Engineer: What is the target?

Analyst: It is the TPR domain-containing protein from Nitrosomonadales annotated as ancillary SecYEG translocon subunit/cell division coordinator CpoB, possibly just one domain of it. The site spans several helices and adjoining loops, mixing lysines and glutamates with nonpolar patches.

Engineer: The target sequence is: MSAIASLQLANILAEEKNYEAALKLLEAPHDAGFEGLFSDLKGDVLVALGKKAEAKTAYENALLKLDMDGKYRSLTQQKLEALG

The starting antibody Fv, numbered sequentially along each chain, is: VH: QVQLQQSGAELVRPGTSVKMSCKAAGYTFTKSQMGWIKQRPGHGLEWIGDINPDSGYVNYNEKFKVKATLTADTSSVTAYMQLSSLTSEDSAIYYCTREGKWSFEYWGQGTLVTVSA VL: DIVMTQSPSSLAMSVGQKVTLSCKSSQSLLWPSLKENELAWYQQKPGQSPKMLVYFASTRASGVPDRFIGSGSGTDFTLTISSVQAEDLADYFCQQSYTDSLTFGAGTKLELK

Backbone model:
């Protein structure tokens, strides 16, 4: 399954509150170019699972991989700070 | 204002099971995790696990994964904990707590469980 | 699991005295990117449920008197009661949330002389 398709399916599963299945997809191997987006969504899913420490790690990894001026990076930073 | 009302004290025999309840009020039940804490006299506090009432997902302390079963019923706004195969080591006060971002912010009054032969 | 060690196990104090309670963790609780220590303090009065006093090692919870001062970083933390009141006689617990496997210290019992 392509990285885009996996990310789209993980979003759908998360919206349906099927967080364990979403996390499984997000932890599977994927194109390194998508790591920022995968890690960001993984953080959201981990928060929903109550795994706050793991969520912080996932958001930090997302921030390392997302474009500095991108809209997603700003949102990811806000989510990390909300955990702290 | 947040309120957590726990079920009454239990006197039970070894080898049996007990199920206790924690009825929530004053907040949106599905928006916060419900934690459970064990306190034995003289032994401090132990985190048992927590449940997301919306998804039913449970995080267990590995020490309690076989001992405890956490459930929640959104229609009755109640969280439950069942303890199985009871021994004297299970005699304790058990608290439910609504988990905040940073800590255990709101606590029920506790349910005393006494396991006696 | 992170082991939380509290000392002393108990102490007796007179009203008005300064009390310092120690909590040590088996590993650092400092989250470097947030500059945040994942440590909370709770008070439990006889016959009552625990009550949060401090989170993030030093941030006082709403409604907690100024005499309760949390401090420390990394592995060494203290809760100071600057002038003990009669109503402060309780058990005090520290708790880490640095990992998702939450753990508490064994507690310190504060008694009135």
């Amino acid at each position: 399954m392509s990285a885009i398709a996996s990310l789209q399916l993980a979003n759908i599963l998360a919206e349906e509150k099927n967080y364990e299945a979403a996390l499984k997809l997000l932890e599977a191997p994927h194109d390194a170019g998508f790591e920022g987006l995968f890690s960001d969504l993984k953080g959201d899913v981990l928060v929903a699972l109550g795994k706050k420490a793991e969520a912080k790690t996932a958001y930090e990894n997302a921030l390392l991989k997302l474009d500095m001026d991108g809209k997603y990076r700003s949102l990811t930073q806000q989510k990390l700070e909300a955990l702290g | 204002q947040v309120q957590l009302q726990q079920s009454g004290a239990e006197l039970v025999r070894p080898g049996t099971s007990v199920k206790m309840s924690c009825k929530a009020a004053g907040y949106t039940f599905t928006k916060s995790q419900m934690g459970w804490i064990k306190q034995r006299p003289g032994h401090g506090l132990e985190w048992i696990g927590d449940i997301n009432p919306d998804s039913g997902y449970v995080n267990y302390n590995e020490k309690f994964k076989v001992k405890a079963t956490l459930t929640a019923d959104t229609s009755s706004v109640t969280a439950y904990m069942q303890l199985s195969s009871l021994t004297s080591e299970d005699s304790a006060i058990y608290y439910c707590t609504r988990e905040g971002k940073w800590s255990f912010e709101y606590w029920g009054q506790g349910t005393l469980v006494t396991v006696s032969a | 699991d992170i082991v939380m060690t509290q000392s002393p196990s108990s102490l007796a104090m007179s009203v008005g005295q300064k009390v310092t309670l120690s909590c040590k963790s088996s590993q650092s609780l400092l989250w470097p990117s947030l500059k945040e220590n994942e440590l909370a303090w709770y008070q439990q009065k006889p016959g009552q449920s625990p009550k949060m006093l401090v989170y993030f090692a030093s941030t006082r919870a709403s409604g907690v008197p100024d005499r309760f001062i949390g401090s420390g970083s990394g592995t060494d933390f203290t809760l100071t009661i600057s002038s003990v009141q009669a109503e402060d006689l309780a058990d005090y617990f520290c708790q880490q949330s640095y990992t998702d496997s939450l753990t508490f210290g064994a507690g310190t019992k504060l008694e009135l002389k």

Analyst: All structures and binding effects here are computed predictions, not experimental findings. Each design is compared with the template, the best so far. I mark antibody residues as heavy or light.

Engineer: Would heavy Ser55 to Thr, light Leu34 to Asn and light Glu36 to Lys mature affinity?

Analyst: No, predicted affinity stays flat. Heavy Thr55 still rests on target Tyr19. Light Asn34 trades packing on target Lys56, Leu80 and Glu81 for a hydrogen bond to the Gly84 backbone, and light Lys36 gives up a salt bridge to target Lys56. The starting design remains the template.

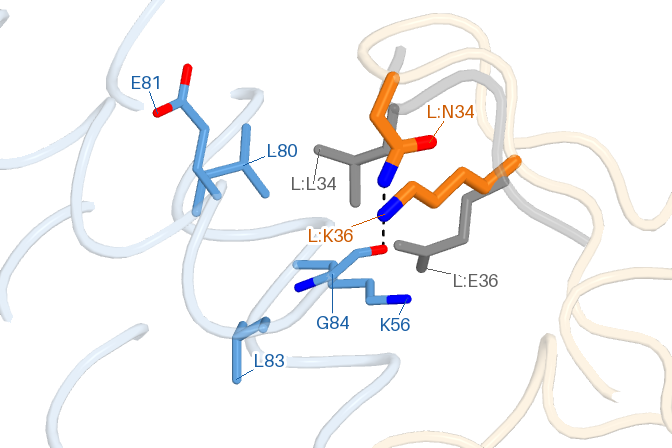
Light Leu34 to Asn and Glu36 to Lys near target Lys56, Leu80 and Gly84, with old side chains gray, new ones orange and target residues blue. In every panel, a dashed line is a polar contact in that particular model; the discussion ignores those that don't recur across predictions.

Engineer: Would heavy Tyr57 to Phe, heavy Asn59 to Ser and light Leu34 to Ile tighten or loosen the grip?

Analyst: Loosen it greatly, the prediction says, with no reliable pose. In the template, heavy Tyr57 lies against target Glu20, Leu49 and Lys51, and heavy Asn59 hydrogen-bonds to the target Leu49 backbone. Losing a hydroxyl or shortening a side chain could matter, but the three mutations cannot be separated.

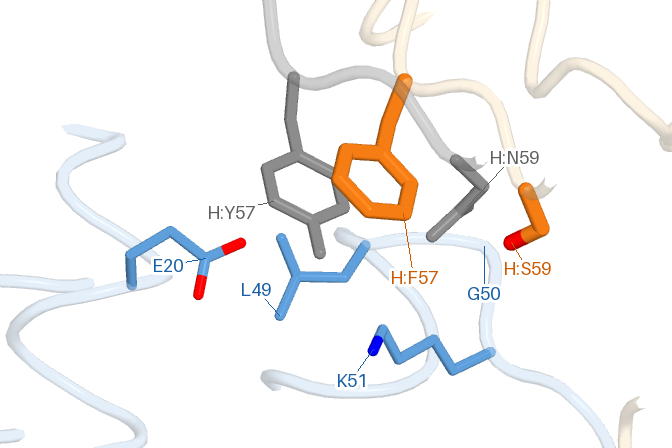
Heavy Tyr57 to Phe and Asn59 to Ser near target Glu20, Leu49 and Lys51.

Engineer: Rate light Ser33 to Glu, Phe56 to Tyr and Thr99 to Ser for affinity.

Analyst: Negative, most likely, and the predicted pose is uncertain. Light Ser33 in CDR-L1 hydrogen-bonds to target Glu60, so a glutamate there might be repelled, though the other mutations may contribute.

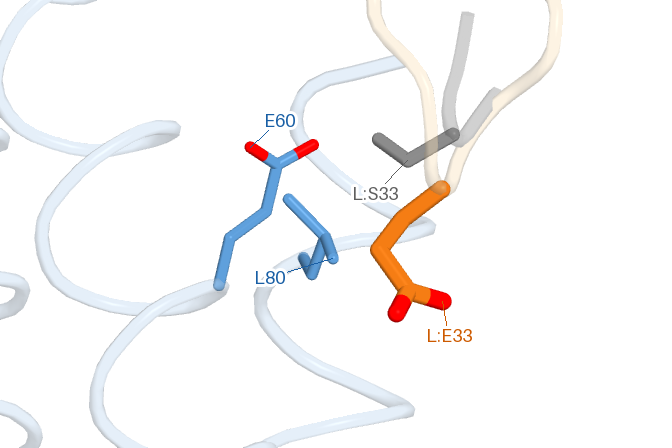
Light Ser33 to Glu near target Glu60 and Leu80.

Engineer: Is light Asp100 to Tyr affinity-maturing?

Analyst: No, it sharply erodes predicted affinity and leaves no dependable pose. Despite the like charge of nearby target Glu54, this CDR-L3 aspartate hydrogen-bonds to the backbone of target Lys52, Ala53 and Glu54. A bulky ring probably cannot replace that compact carboxylate.

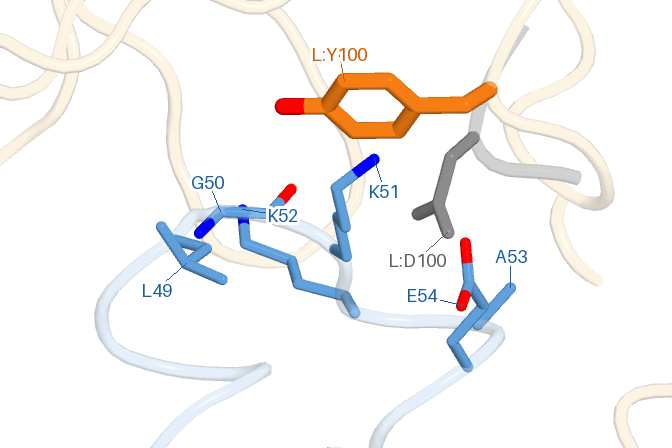
Light Asp100 to Tyr, laid onto the template's pose, near target Lys52, Ala53 and Glu54.

Engineer: Does light Tyr98 to Arg tighten or loosen the grip?

Analyst: It is predicted to tighten it, and this becomes the template. Both side chains only graze target Ala53, so the contacts do not explain the gain.

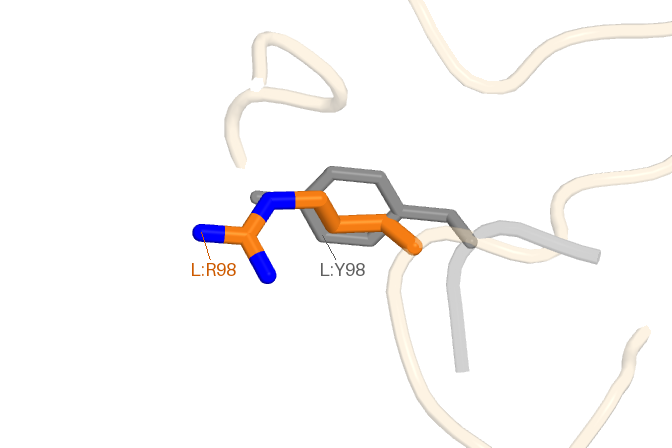
Light Tyr98 to Arg, with no target residue close enough to draw.

Engineer: How do heavy Ser55 to Val and light Phe56 to Tyr rate?

Analyst: Positive in the prediction, and both carry forward. Heavy Val55 in CDR-H2 reaches target Lys17 as well as Tyr19, plausibly because its methyl groups suit the lysine's hydrocarbon stem and the ring. Light Tyr56 still packs against target Gly84 and adds a hydrogen bond to its backbone. Heavy Asn59 gains a bond to target Lys51, while heavy Gln33 loses one to target Gly50. Either mutation could be responsible.

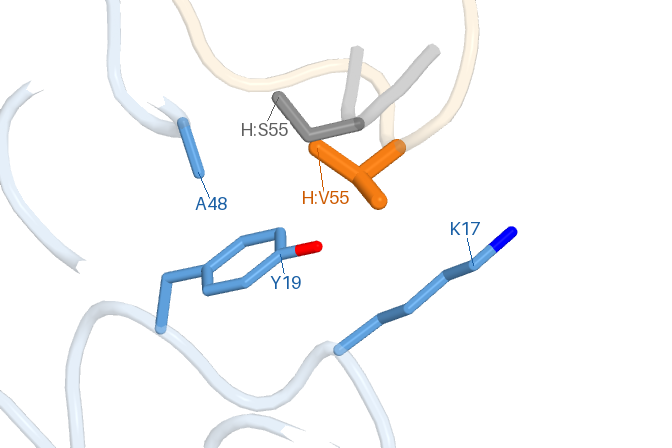
Heavy Ser55 to Val near target Lys17, Tyr19 and Ala48.

Engineer: Would heavy Tyr57 to Leu with light Pro32 to Val count as maturation?

Analyst: No, modelled affinity falls. Heavy Leu57 keeps target Leu49 and picks up Tyr19, but loses Glu20 and Lys51, perhaps lacking the ring's reach. Heavy Asn59 also loses its bond to target Lys51. Light position 32 makes no lasting contact either way.

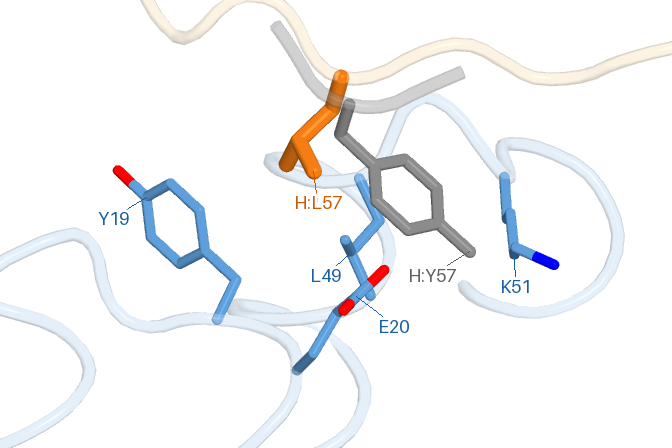
Heavy Tyr57 to Leu near target Tyr19, Glu20, Leu49 and Lys51.

Engineer: Is the grip tighter or looser with heavy Tyr57 to Leu, light Ser33 to Phe and light Leu34 to Asn?

Analyst: Far looser, by prediction. The mutations remove the heavy Tyr57 ring and the light Ser33 hydroxyl that bonds to target Glu60, but without a trustworthy pose, the new contacts are unknown.

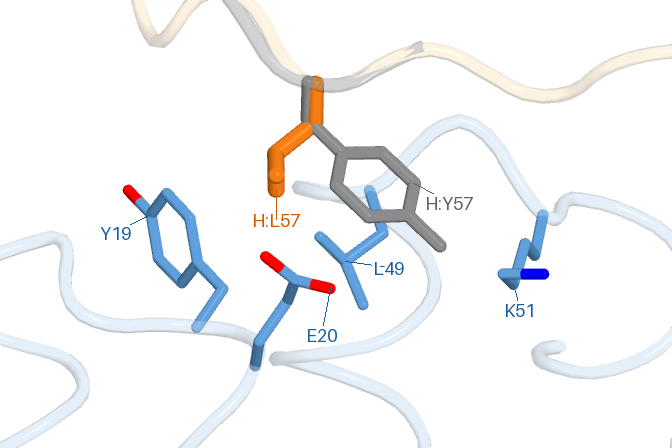
Heavy Tyr57 to Leu, laid onto the template's pose, near target Glu20, Leu49 and Lys51.

Engineer: Rate heavy Asp54 to Leu, heavy Asn59 to Asp and light Thr99 to Ile.

Analyst: Strongly negative in the model, with no settled pose. Leucine cannot make heavy Asp54's salt bridge to target Lys17, and aspartate lacks the amide donor heavy Asn59 offers the target Leu49 backbone. Either loss could matter, and light Ile99 is not ruled out.

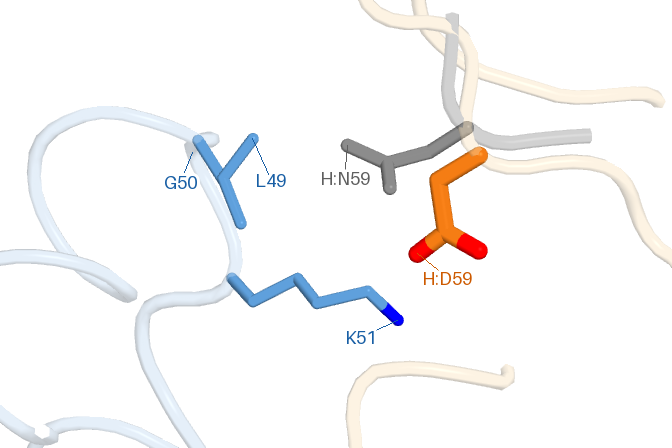
Heavy Asn59 to Asp near target Leu49, Gly50 and Lys51.

Engineer: Do heavy Val58 to Ala, light Ser33 to Phe and light Glu36 to Lys mature affinity?

Analyst: Yes, predicted affinity rises, and all three join the template. Light Phe33 exchanges the hydrogen bond to target Glu60 for packing on Leu80 and Glu81, and light Trp31 gains target Leu80, Leu83 and Gly84. Two aromatics may cover this leucine patch well. Light Lys36 loses touch with target Gly84, and heavy position 58 stays clear of the target, but no mutation is isolated.

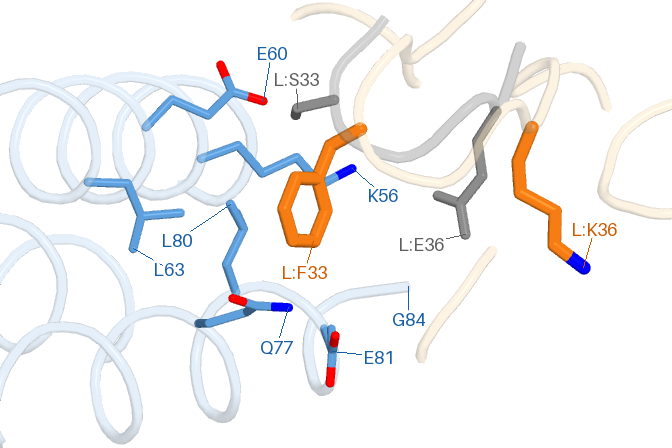
Light Ser33 to Phe and Glu36 to Lys near target Lys56, Glu60, Leu80 and Glu81.

Engineer: Would light Pro32 to Val and Leu34 to Asn tighten or loosen the grip?

Analyst: Loosen it, the model suggests. Light Asn34 hydrogen-bonds to the target Gly84 backbone where leucine packs, and light Val32 stays out of contact. Heavy Lys101 loses target Gly84, and new heavy-chain contacts with target Lys52 apparently do not compensate.

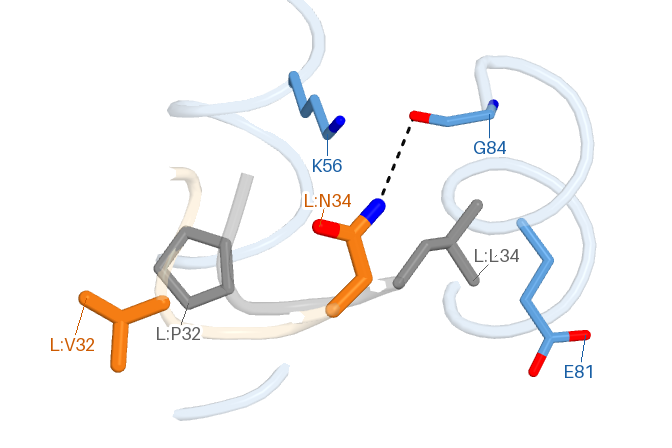
Light Leu34 to Asn and Pro32 to Val near target Lys56, Glu81 and Gly84.

Engineer: How would you rate heavy Tyr57 to Leu with light Glu38 to Pro?

Analyst: Very negative, as predicted. Light Pro38 forfeits the salt bridge to target Lys56, and heavy Leu57 misses target Glu20 and Lys51. The pose shifts, and heavy Asp54 loses its salt bridge to target Lys17, so both chains give up a charge pair.

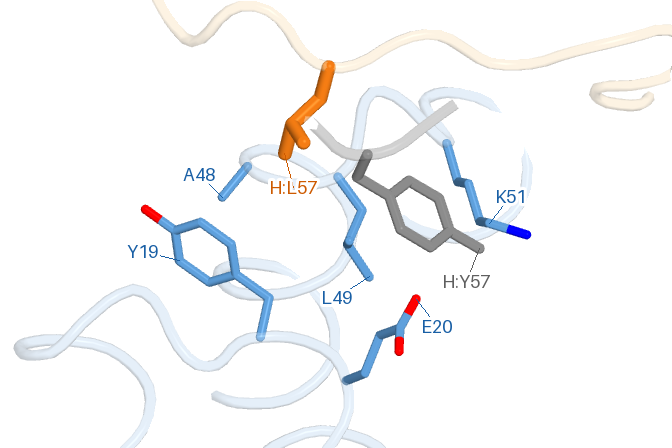
Heavy Tyr57 to Leu near target Tyr19, Glu20, Leu49 and Lys51.

Engineer: Are heavy Val55 to Thr, heavy Tyr57 to Leu and light Leu34 to Asn affinity-maturing?

Analyst: No, computed affinity drops steeply. Heavy Thr55 lets go of target Lys17 and Tyr19, and heavy Leu57 touches only Tyr19. Heavy Asn52 and Asp54 lose their bonds to target Ala48 and Lys17, while light Asn34 bonds to target Gly84.

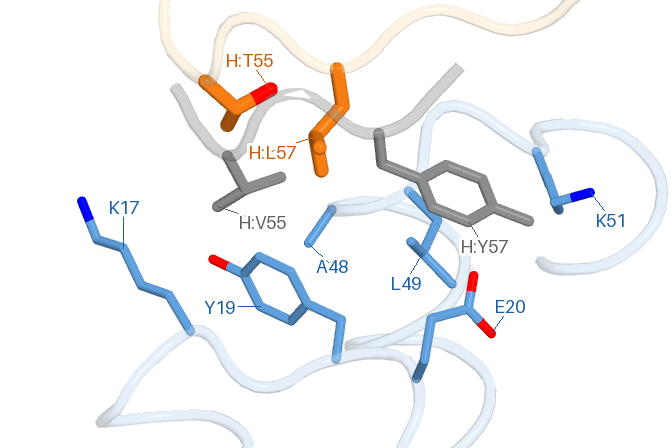
Heavy Tyr57 to Leu and Val55 to Thr near target Lys17, Tyr19 and Leu49.

Engineer: Is the grip tighter or looser with just heavy Val55 to Thr and Tyr57 to Leu?

Analyst: Looser in the prediction, though less severely. The same CDR-H2 contacts vanish, suggesting that the valine and tyrosine help seat their polar neighbours. The milder loss hints that light Asn34 adds its own cost.

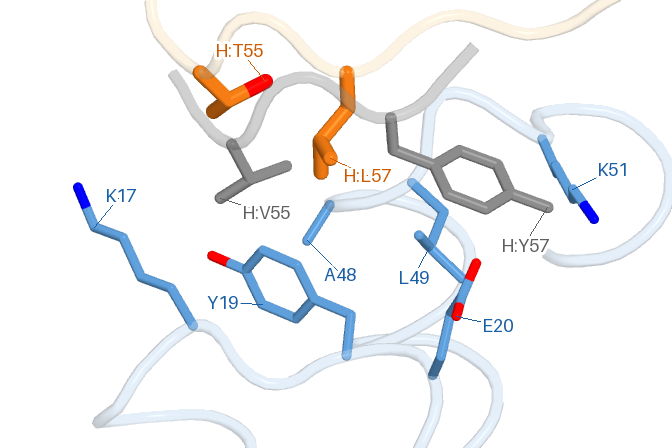
Heavy Tyr57 to Leu and Val55 to Thr near target Lys17, Tyr19 and Ala48.

Engineer: Rate heavy Tyr57 to Val, light Leu34 to Asn and light Arg98 to Tyr.

Analyst: Heavily negative, the model indicates. Small heavy Val57 reaches only target Leu49, and light Asn34 merely brushes target Gly84. Light Tyr98 removes a like charge near target Lys56, but also undoes an earlier predicted gain.

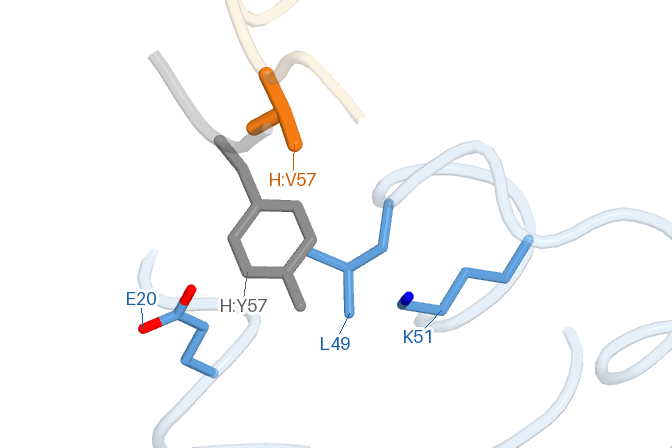
Heavy Tyr57 to Val near target Glu20, Leu49 and Lys51.

Engineer: Does light Pro32 to Val alone mature affinity?

Analyst: No, predicted affinity stays about level, and the template stands. Neither residue holds a target contact, so the losses in designs containing this mutation probably come from its partners.

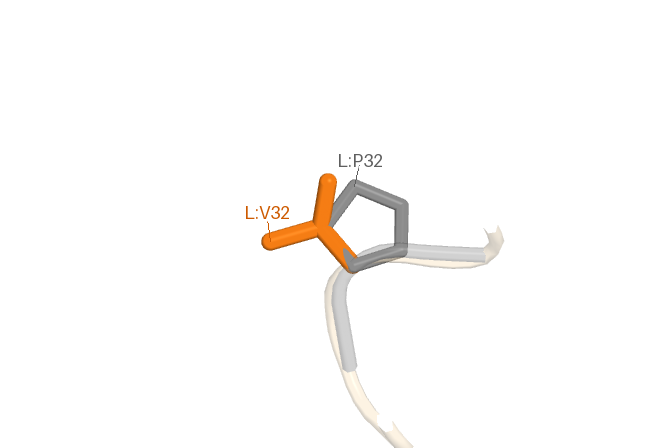
Light Pro32 to Val, with no target residue close enough to draw.

Engineer: Would light Leu34 to Asn alone tighten or loosen the grip?

Analyst: Loosen it, according to the model. Packing on target Gly84 becomes a backbone hydrogen bond, while heavy Lys101 loses its hold on that glycine. In this template, the new bond seemingly does not repay the rearrangement.

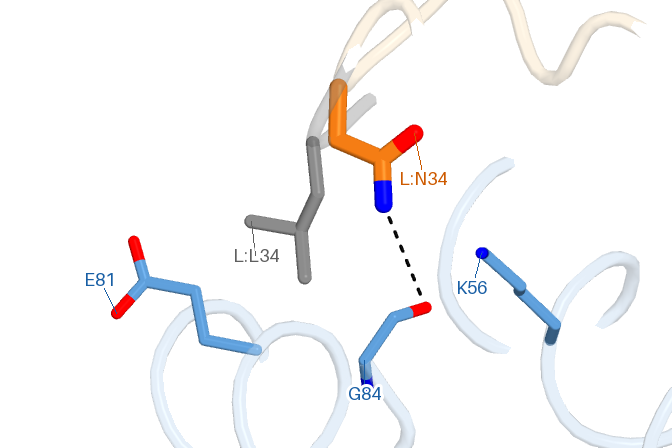
Light Leu34 to Asn near target Lys56, Glu81 and Gly84.

Engineer: Which design is best overall?

Analyst: The template with heavy Val55 and Ala58 and light Phe33, Lys36, Tyr56 and Arg98. It has a confidently modelled interface and is predicted to bind far better than the start: VH: QVQLQQSGAELVRPGTSVKMSCKAAGYTFTKSQMGWIKQRPGHGLEWIGDINPDVGYANYNEKFKVKATLTADTSSVTAYMQLSSLTSEDSAIYYCTREGKWSFEYWGQGTLVTVSA VL: DIVMTQSPSSLAMSVGQKVTLSCKSSQSLLWPFLKKNELAWYQQKPGQSPKMLVYYASTRASGVPDRFIGSGSGTDFTLTISSVQAEDLADYFCQQSRTDSLTFGAGTKLELK

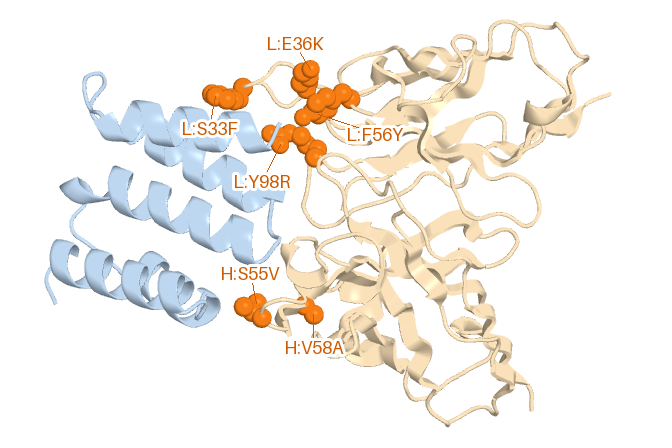
The final complex, with the target pale blue, the antibody pale orange and side chains that differ from the start as orange spheres.

Engineer: What does this target want from a binder?

Analyst: The predictions favor compact polar side chains against the target backbone: heavy Asn52 at Ala48, heavy Asn59 at Leu49, and light Asp100 at Lys52 through Glu54. They favor acids opposite target lysines, heavy Asp54 at Lys17 and light Glu38 at Lys56.

For packing, they favor heavy Val55 by target Tyr19, heavy Tyr57 across target Glu20, Leu49 and Lys51, light Trp31 and Phe33 around target Leu80, and light Leu34 and Tyr56 at target Gly84. Light Arg98 helps for unclear reasons.

They argue against tyrosine at light 100 and asparagine at light 34. On evidence from combined mutations only, they also discourage shrinking heavy Tyr57, removing the heavy Asp54 or light Glu38 salt bridge, or putting an acid at light 33.